# Tuning an antibody against an acyl carrier protein

The target was an acyl carrier protein from Eubacteriales, one of a family that shuttles growing acyl chains between enzymes. Its site combined a largely hydrophobic helical face with nearby glutamates and an acidic loop.

Target sequence: MDRNEILNKLREIFSDKLKIVSNPEMVNESTNLSTDYNIDSMKVISLIVELEELFGISIDSEDITIETLTEVGKLITFIENGK

Starting antibody Fv: VH: QVQLVESGGGLVQPGGSLRLSCAASGFTSRASALSWVRQAPGKGLEWVSAIFELTDPTYYADSVKGRFTISRDNSKNTLYLQMNSLRAEDTAVYYCARSRIARRRGAAFDVWGQGTLVTVSS VL: QSALTQPASVSGSPGQSITISCTGTSSDVRGLDYVSWYQQHPGKAPKLMIYGDSNRPSGVSNRFSGSKSGNTASLTISGLQAGDEADYYCSSPANNFLEVVFGTGTKVEIK

Co-folded model of the target and the binder:
């Protein structure tokens, strides 16, 4: 799965599932969900659940950080490397 | 292996305060939560409060909001529950419990402490 | 919020199968999801038996199985043994996956 496909799926999660983004096309790799969209801790937890459901990845690694989950470019890289 | 050990329970009068501690060891996942779950004598389980490891915000059952404060000292791997304005209905065994979100666990508590008894009585 | 509804007790004979139901309230817009089941012997902490509706943790006997249909989850214990006599609780998380609603509890008796 290439980065653009991952980005488009993330846009759907942020808009449709989490409802933190009203215009998903404005989301790009430089987007920060914390500063740009004020994602709260409930939505971070929901994001973890949605990422597992959609991408089949496990978000229980000791290396996961809040920055990885909220910085879209880092999140795409994490998904792209998906184990 | 994660282990949880509670302490700080005891007898306290209504309106009093008590602080529970939960010593945690063996943490391996950052996508986890620590919770307090209580059980009144002869009654069922009731979730009380939780804190998520990756974020600061805390959550409380309506029955304890404004009276109880959950906190964590990461340098000591210790979870606390500060209980103020205690009432008779707060009498229970208080458990510390760990949940993991990933792999469809939701908030399933896969590790429990032994519990500590809090009795609120005049 | 409101506790999930479970029968107060269920009984069975050694070697038989029993099923414990767990029902969400009709006010739950999301329905029952991510159901867990716990076994609790007297004086002991609960033990996780089932998570995510139907998954068994490592070390839990395959005699325990979980299922869900609509707003009702079920725990089935096959091949009943004396050690299965305990209280059983279901649970489901709230939207934030930190708040948890427990069931009312079911006492399993071996007769």
């Amino acid at each position: 799965m290439d980065r653009n496909e991952i980005l488009n799926k993330l846009r759907e999660i942020f808009s449709d599932k989490l409802k933190i983004v009203s215009n998903p096309e404005m989301v790009n790799e430089s987007t920060n969900l914390s500063t740009d969209y004020n994602i709260d801790s409930m939505k971070v937890i929901s994001l973890i659940v949605e990422l597992e459901e959609l991408f089949g990845i496990s978000i229980d690694s000791e290396d996961i950080t809040i920055e990885t989950l909220t910085e879209v470019g880092k999140l795409i890289t994490f998904i792209e490397n998906g184990k | 292996q994660v282990q949880l050990v509670e302490s700080g329970g005891g007898l306290v009068q209504p309106g009093g305060s008590l602080r529970l501690s939960c010593a945690a060891s063996g943490f391996t996942s950052r996508a986890s939560a620590l919770s307090w779950v209580r059980q009144a004598p002869g009654k069922g389980l009731e979730w009380v409060s939780a804190i998520f490891e990756l974020t600061d915000p805390t959550y409380y059952a309506d029955s304890v909001k404004g009276r109880f404060t959950i906190s964590r000292d990461n340098s000591k791997n210790t979870l606390y529950l500060q209980m103020n304005s205690l009432r008779a209905e707060d009498t229970a065994v208080y458990y510390c419990a760990r949940s993991r979100i990933a792999r469809r666990r939701g908030a399933a508590f896969d590790v429990w402490g032994q519990g500590t008894l809090v009795t609120v009585s005049s | 919020q409101s506790a999930l509804t479970q029968p107060a007790s269920v009984s069975g004979s050694p070697g038989q199968s029993i099923t414990i139901s767990c029902t969400g309230t009709s006010s739950d817009v999301r329905g029952l999801d991510y159901v867990s089941w716990y076994q609790q012997h007297p004086g002991k902490a609960p033990k996780l038996m089932i998570y995510g509706d139907s998954n068994r943790p490592s070390g839990v006997s395959n005699r325990f199985s979980g299922s869900k249909s609509g707003n009702t989850a079920s725990l089935t214990i096959s091949g009943l043994q004396a050690g299965d006599e305990a209280d059983y609780y279901c649970s489901s998380p709230a939207n934030n996956f930190l708040e948890v609603v427990f069931g009312t509890g079911t006492k399993v008796e071996i007769k």

Numbering runs sequentially along each chain. All structures and substitution effects came from computer prediction, not measurement. Each trial modified the working design, the best so far, and was compared with it.

## Trial 1: Heavy-chain Y59F + R100K + A102N

Tyr59 rested on target Met42, while Arg100 and Ala102 met target Asp60, the arginine through a salt bridge. Predicted affinity decreased, and no reliable pose emerged. Lysine keeps the charge but may not reproduce arginine's geometry, although any of the three substitutions could have been responsible.

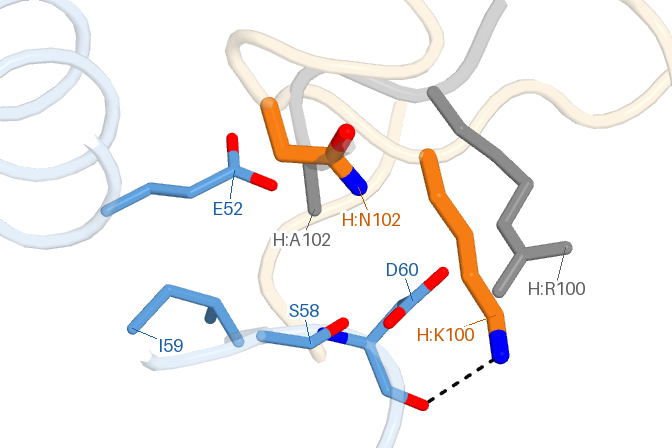
Heavy-chain A102N and R100K near target Glu52, Ser58, Ile59 and Asp60, with old side chains gray, new ones orange and target residues blue. Throughout, dashed lines are the polar contacts of just the one model drawn; some don't hold up in repeat predictions, and the text doesn't count them.

## Trial 2: Light-chain L98S

Leu98 lay against target Ile45. The calculation disfavored serine and could not place the antibody confidently. A small polar side chain probably covers this hydrophobic patch poorly.

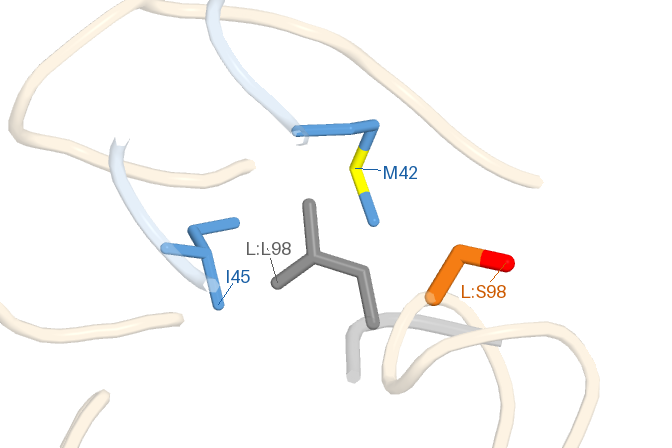
Light-chain L98S beside target Met42 and Ile45.

## Trial 3: Heavy-chain R30L + A107G and light-chain D53V + N95D

Arg30 contacted target Glu62 and Asn95 grazed target Ser46; Ala107 and Asp53 had no steady partners. Predicted affinity was essentially unchanged, so the starting design stayed. Leu30 only brushed target Ile64, and the other new residues made no lasting contact. Heavy-chain Ser29 lost target Asp60, and heavy-chain Phe52 lost target Ile48, without evident net cost.

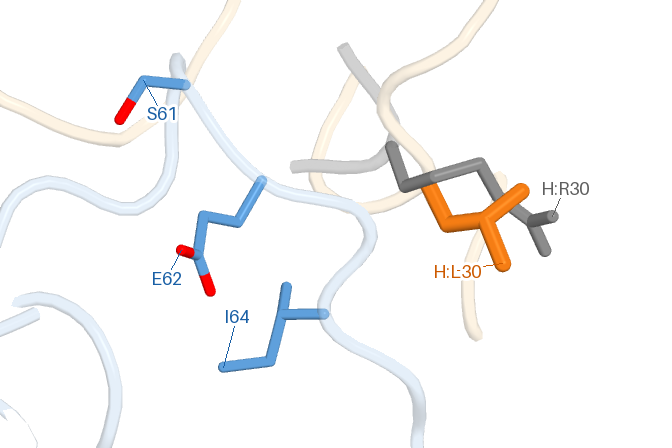
Heavy-chain R30L near target Ser61, Glu62 and Ile64.

## Trial 4: Heavy-chain T28I + F52I + R100L and light-chain F97H

Thr28 skimmed target Asp60 and Glu62, and Arg100 paired with that aspartate. Phe52 covered target Ile45 and Ile48, while Phe97 covered target Ile45 and Val49. The predicted effect was negative, leaving the pose uncertain. Removing a salt bridge and both phenyl rings offered several plausible, inseparable causes.

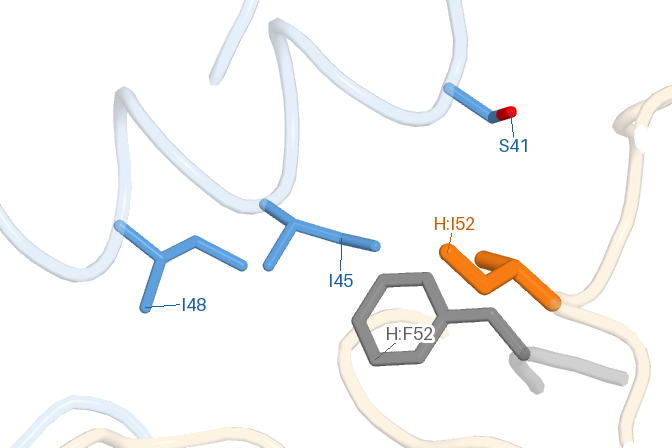
Heavy-chain F52I near target Ser41, Ile45 and Ile48.

## Trial 5: Heavy-chain R103T

Arg103 formed a salt bridge with target Asp60 and a backbone hydrogen bond to target Glu52. Threonine was disfavored by the calculation, with no dependable pose. This acidic surface probably suits a long, positive side chain better.

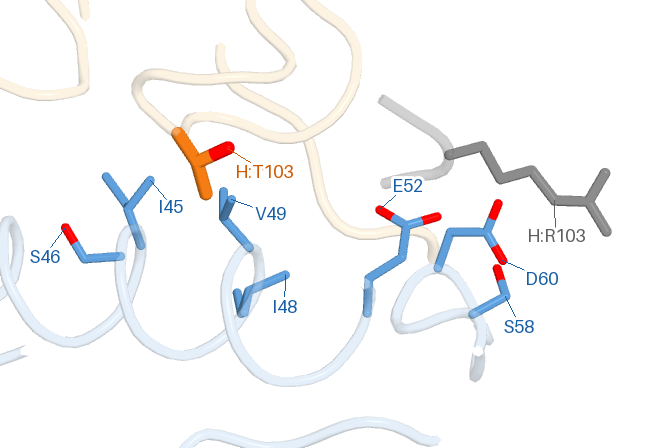
Heavy-chain R103T, overlaid on the earlier pose, near target Val49, Glu52 and Asp60.

## Trial 6: Heavy-chain P57V

Pro57 sat against target Ser41. Predicted affinity increased, and this became the working design. Val57 kept that contact, while heavy-chain Ala102 lost target Asp60. The contacts did not explain the gain; removing proline's backbone constraint may have let the loop settle better.

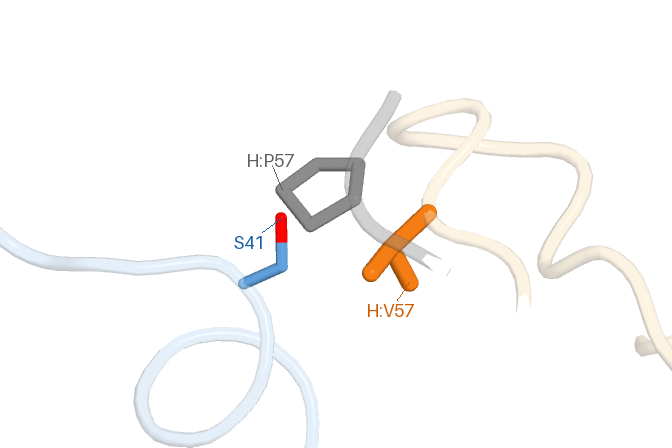
Heavy-chain P57V beside target Ser41.

## Trial 7: Heavy-chain T55R + R104A and light-chain F97H

In the working design, Thr55 hydrogen-bonded to target Ser41, Phe97 touched target Ile45, and Arg104 had no steady partner. Predicted affinity decreased sharply, and no trustworthy pose remained. Arginine may have crowded the threonine's position, or histidine may have suited the hydrophobic helix poorly, but neither was tested alone.

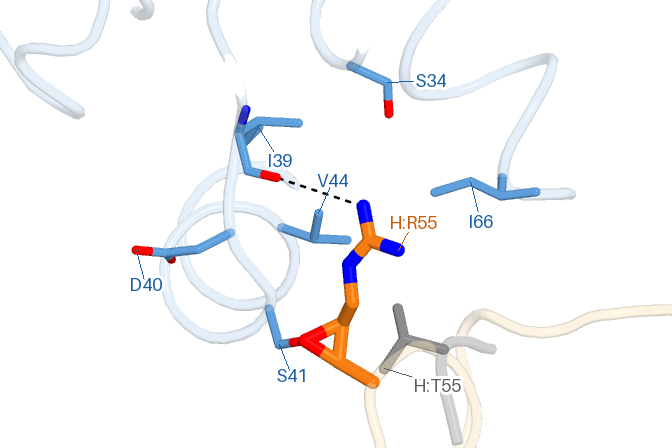
Heavy-chain T55R near target Asp40, Ser41, Val44 and Ile66.

## Trial 8: Heavy-chain F52M

Phe52 spanned target Ile45 and Ile48. The calculation strongly disfavored methionine and gave no convincing pose. Since methionine is also hydrophobic, the ring's flat, rigid shape probably mattered.

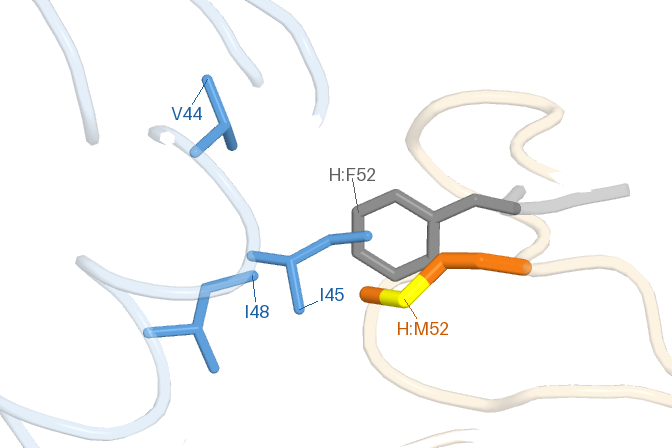
Heavy-chain F52M beside target Val44, Ile45 and Ile48.

## Trial 9: Heavy-chain A31F + L54M + R103L + R104S

Ala31 contacted target Ile59 and Leu54 contacted target Thr65; neither arginine had a persistent partner at this stage. The predicted effect was negative, and the pose was unresolved. Crowding by Phe31 or the loss of two positive charges near an acidic target could have contributed.

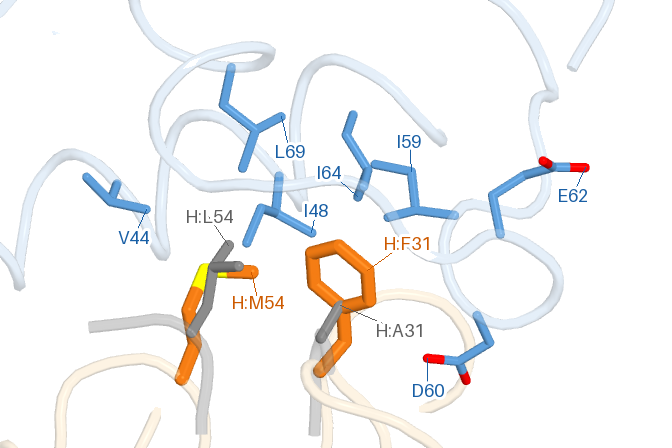
Heavy-chain A31F and L54M near target Ile48, Ile59, Asp60 and Ile64.

## Trial 10: Heavy-chain L54S

Leu54 leaned on target Thr65. With serine, predicted affinity decreased steeply and the antibody could not be placed reliably. Leucine probably filled nonpolar space beside this loop that serine could not.

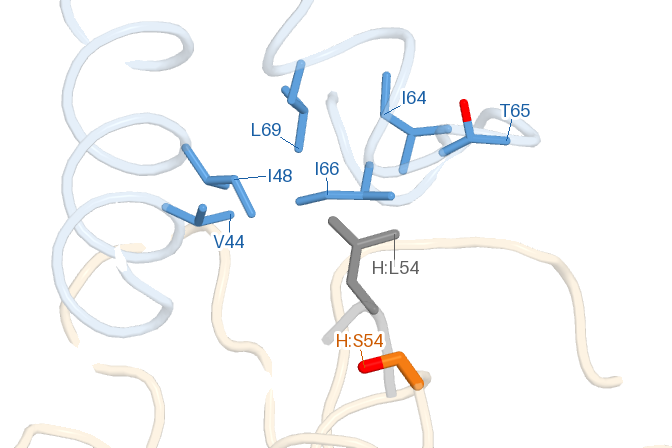
Heavy-chain L54S, overlaid on the earlier pose, near target Ile64, Thr65 and Ile66.

## Trial 11: Heavy-chain R30K + E53V + Y59L

Arg30 now just reached target Ile64, while Glu53 and Tyr59 made no steady contact. The calculation favored this combination, which was carried forward. The new residues engaged the target no more than the old. However, heavy-chain Val57 and light-chain Leu98 gained contact with target Met42, while light-chain Phe97 left target Ile45. Better coverage of the methionine, or one less negative charge facing an acidic protein, may have helped.

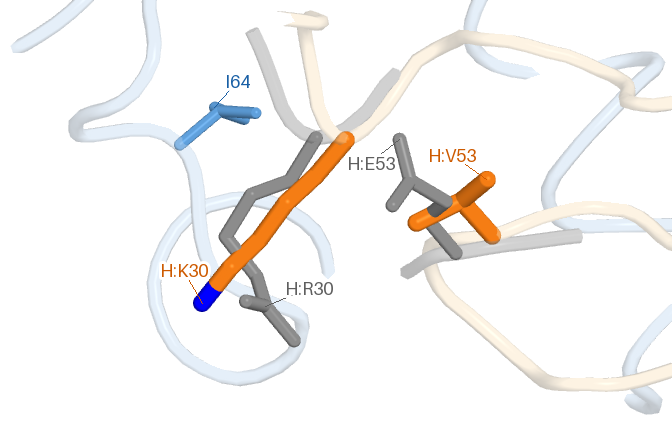
Heavy-chain R30K and E53V with target Ile64.

## Trial 12: Heavy-chain V57P + L59Y + R104G

Val57 touched target Ser41 and Met42, Leu59 had no regular partner, and Arg104 grazed target Glu53. The predicted effect was strongly negative. The pose shifted, and all three new residues made only glancing contacts. Light-chain Phe97 regained target Ile45, but heavy-chain Ser29, Phe52 and Leu54 lost target Asp60, Ile48 and Thr65, respectively. Restoring proline probably contributed, given trial 6.

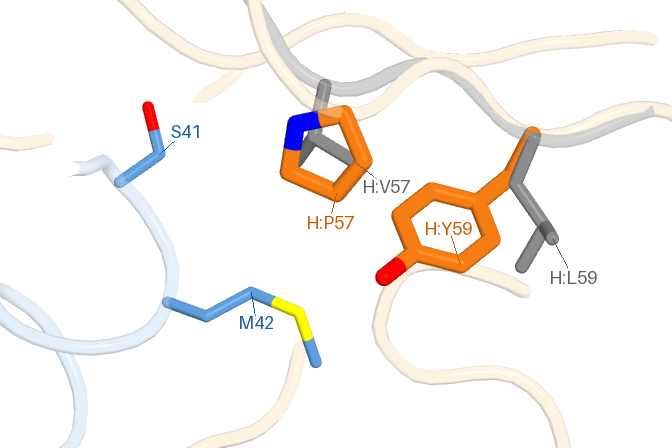
Heavy-chain V57P and L59Y near target Ser41 and Met42, with the old binder overlaid on the new pose.

## Trial 13: Heavy-chain R103I

Arg103 now lay along target Val49 and Glu53 and formed a salt bridge with target Glu50. Isoleucine decreased predicted affinity. It found no steady partner, and contacts elsewhere with target Met42, Ile48 and Asp60 were lost, although heavy-chain Arg105 reached target Glu52. As with threonine, a short, neutral side chain apparently could not replace arginine's reach and charge.

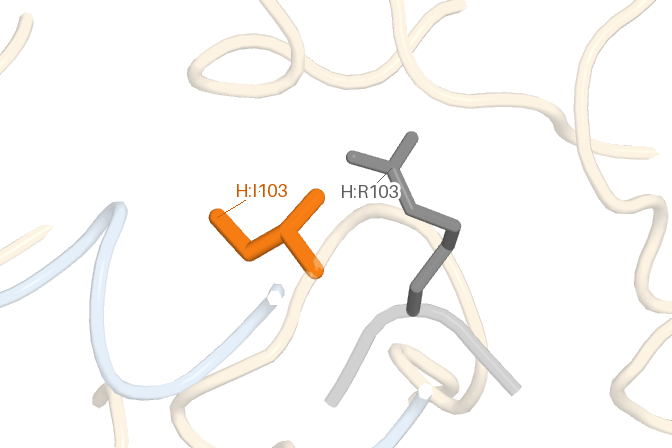
Heavy-chain R103I, with the old binder overlaid on the new pose and no target residue close enough to draw.

## Trial 14: Heavy-chain I101W

Ile101 rested on target Ile48. Tryptophan was heavily disfavored by the calculation. It kept that contact, but heavy-chain Ser29, Phe52 and Thr55 lost target Asp60, Ile48 and Ser41, respectively. The bulky ring probably pushed other parts of the interface apart.

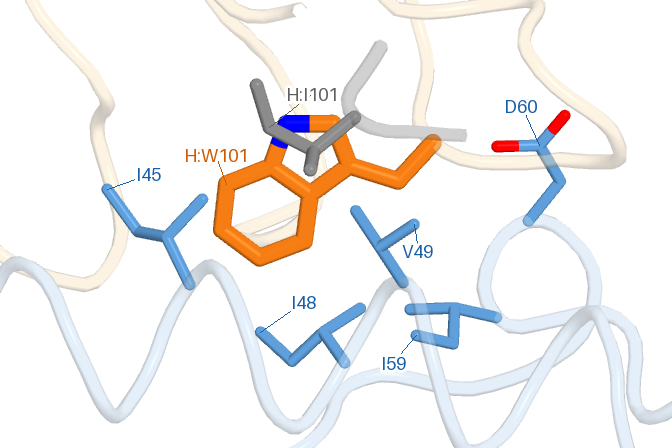
Heavy-chain I101W near target Ile45, Ile48, Val49 and Ile59.

## Trial 15: Heavy-chain A31V + A102S and light-chain N95D

Ala31 lightly touched target Ile48 and Ile59, Ala102 skimmed target Glu52, and Asn95 had no steady contact. The predicted effect was neutral, and the substitutions were not kept. Val31 met target Asp60 and heavy-chain Arg103 met target Glu52, which Ser102 still only grazed. These gains may have been offset as heavy-chain Ser29 and Arg100 loosened from target Asp60, and heavy-chain Val57 from target Met42.

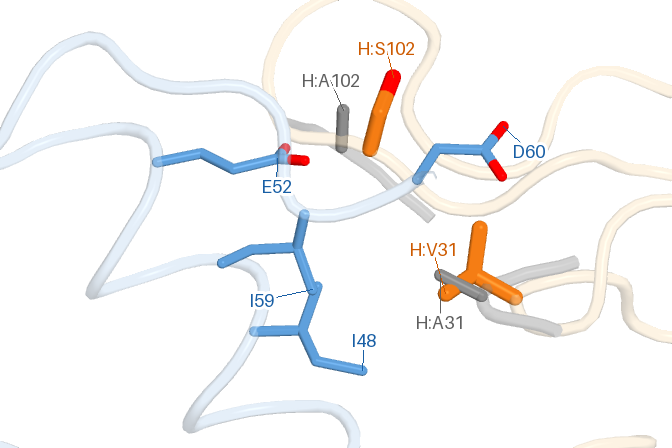
Heavy-chain A31V and A102S near target Ile48, Glu52, Ile59 and Asp60.

## Trial 16: Heavy-chain F27W + S29I + F52W + L54I

Phe27 contacted target Glu62, and Ser29 hydrogen-bonded to the backbone of target Asp60. Phe52 covered target Ile45 and Ile48, and Leu54 met target Thr65. Predicted affinity decreased greatly, with no credible pose. Larger rings, altered branching or the missing serine hydroxyl could each have spoiled the fit.

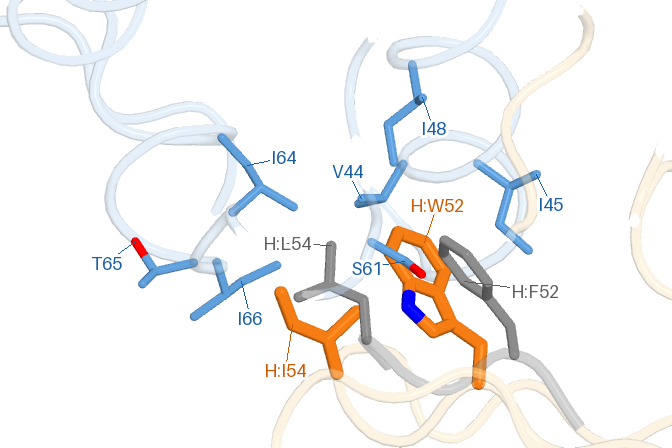
Heavy-chain L54I and F52W near target Ile45, Ile48, Ile64 and Thr65.

## Trial 17: Light-chain L98A

Leu98 bridged target Met42 and Ile45. Alanine had a large negative predicted effect. It held neither contact, and other contacts with target Met42, Ile48 and Val49 disappeared, though heavy-chain Thr55 gained target Ile45. Together with the serine result, this suggested that the position needed nonpolar bulk.

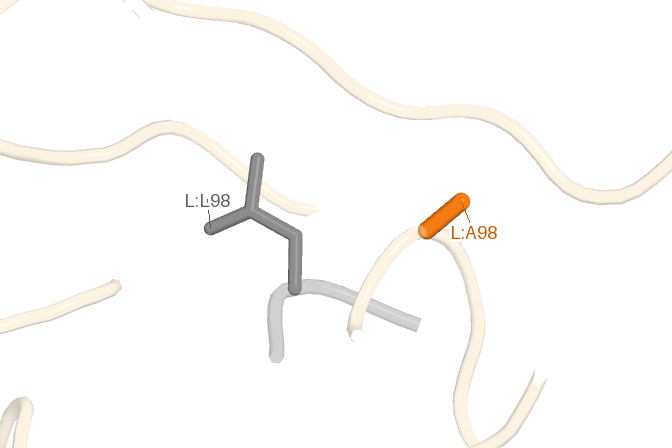
Light-chain L98A, with the old binder overlaid on the new pose and no target residue within drawing range.

## Trial 18: Heavy-chain A31V + A102S + G106A and light-chain F97Y

Ala31 brushed target Ile48 and Ile59, Ala102 grazed target Glu52, Gly106 had no steady partner, and Phe97 lay on target Val49. Predicted affinity increased substantially, and all four substitutions were kept.

Val31 settled against target Ile59 and Asp60, Ser102 skimmed target Val49 and Glu52, and Tyr97 retained its ring contact. Heavy-chain Lys30 now lay against target Ile64 and hydrogen-bonded to the backbones of target Glu62 and Ile64, while some contacts with target Ser41 and Asp60 faded. Ala106 had no steady contact but may have stiffened its loop. Since A31V + A102S also appeared in neutral trial 15, the difference presumably involved G106A, F97Y or the absence of N95D.

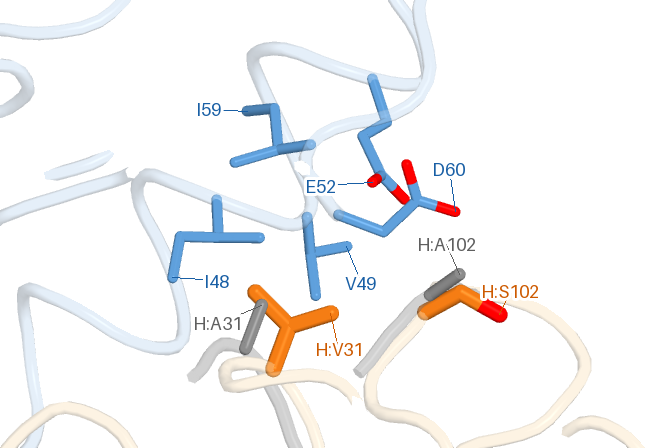
Heavy-chain A31V and A102S near target Val49, Glu52, Ile59 and Asp60.

## What the predictions favored

The best design came from trial 18, with a confidently modelled interface and much higher predicted affinity than the start. It carried heavy-chain R30K + A31V + E53V + P57V + Y59L + A102S + G106A and light-chain F97Y.

Final sequence: VH: QVQLVESGGGLVQPGGSLRLSCAASGFTSKVSALSWVRQAPGKGLEWVSAIFVLTDVTLYADSVKGRFTISRDNSKNTLYLQMNSLRAEDTAVYYCARSRISRRRAAAFDVWGQGTLVTVSS VL: QSALTQPASVSGSPGQSITISCTGTSSDVRGLDYVSWYQQHPGKAPKLMIYGDSNRPSGVSNRFSGSKSGNTASLTISGLQAGDEADYYCSSPANNYLEVVFGTGTKVEIK

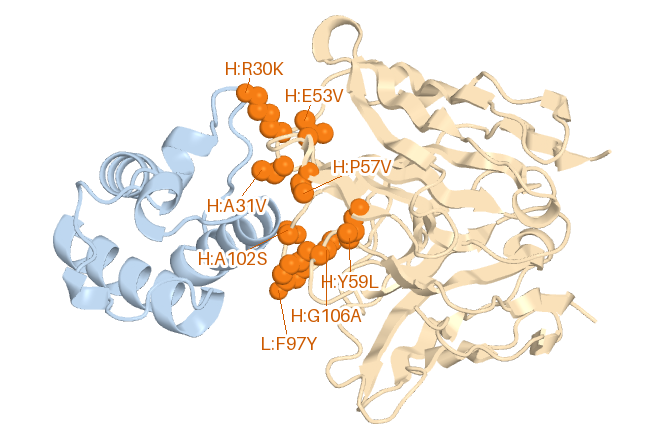
The final complex, with the target pale blue, the antibody pale orange and side chains that differ from the start as orange spheres.

The predictions favored closely fitted hydrophobic side chains over target Met42, Ile45, Ile48 and Val49. Single substitutions supported phenylalanine at heavy-chain 52, isoleucine at heavy-chain 101, valine at heavy-chain 57 and leucine at light-chain 98. Light-chain Tyr97 and Asn96 completed this cover, while heavy-chain Leu54 and Thr55 extended it to target Val44 and Ile64 through Ile66.

Positive side chains suited the rim. Heavy-chain Arg100 and Arg104 ended in salt bridges with target Glu52 and Glu53, and heavy-chain Lys30 bonded to the target's loop backbone beside heavy-chain Val31. Heavy-chain Arg103 changed partners between models but outperformed both single replacements.

The calculations argued against shrinking either key leucine, trading the heavy-chain 52 ring for a flexible chain, putting tryptophan at heavy-chain 101, keeping proline at heavy-chain 57, or giving heavy-chain 103 a short, neutral side chain.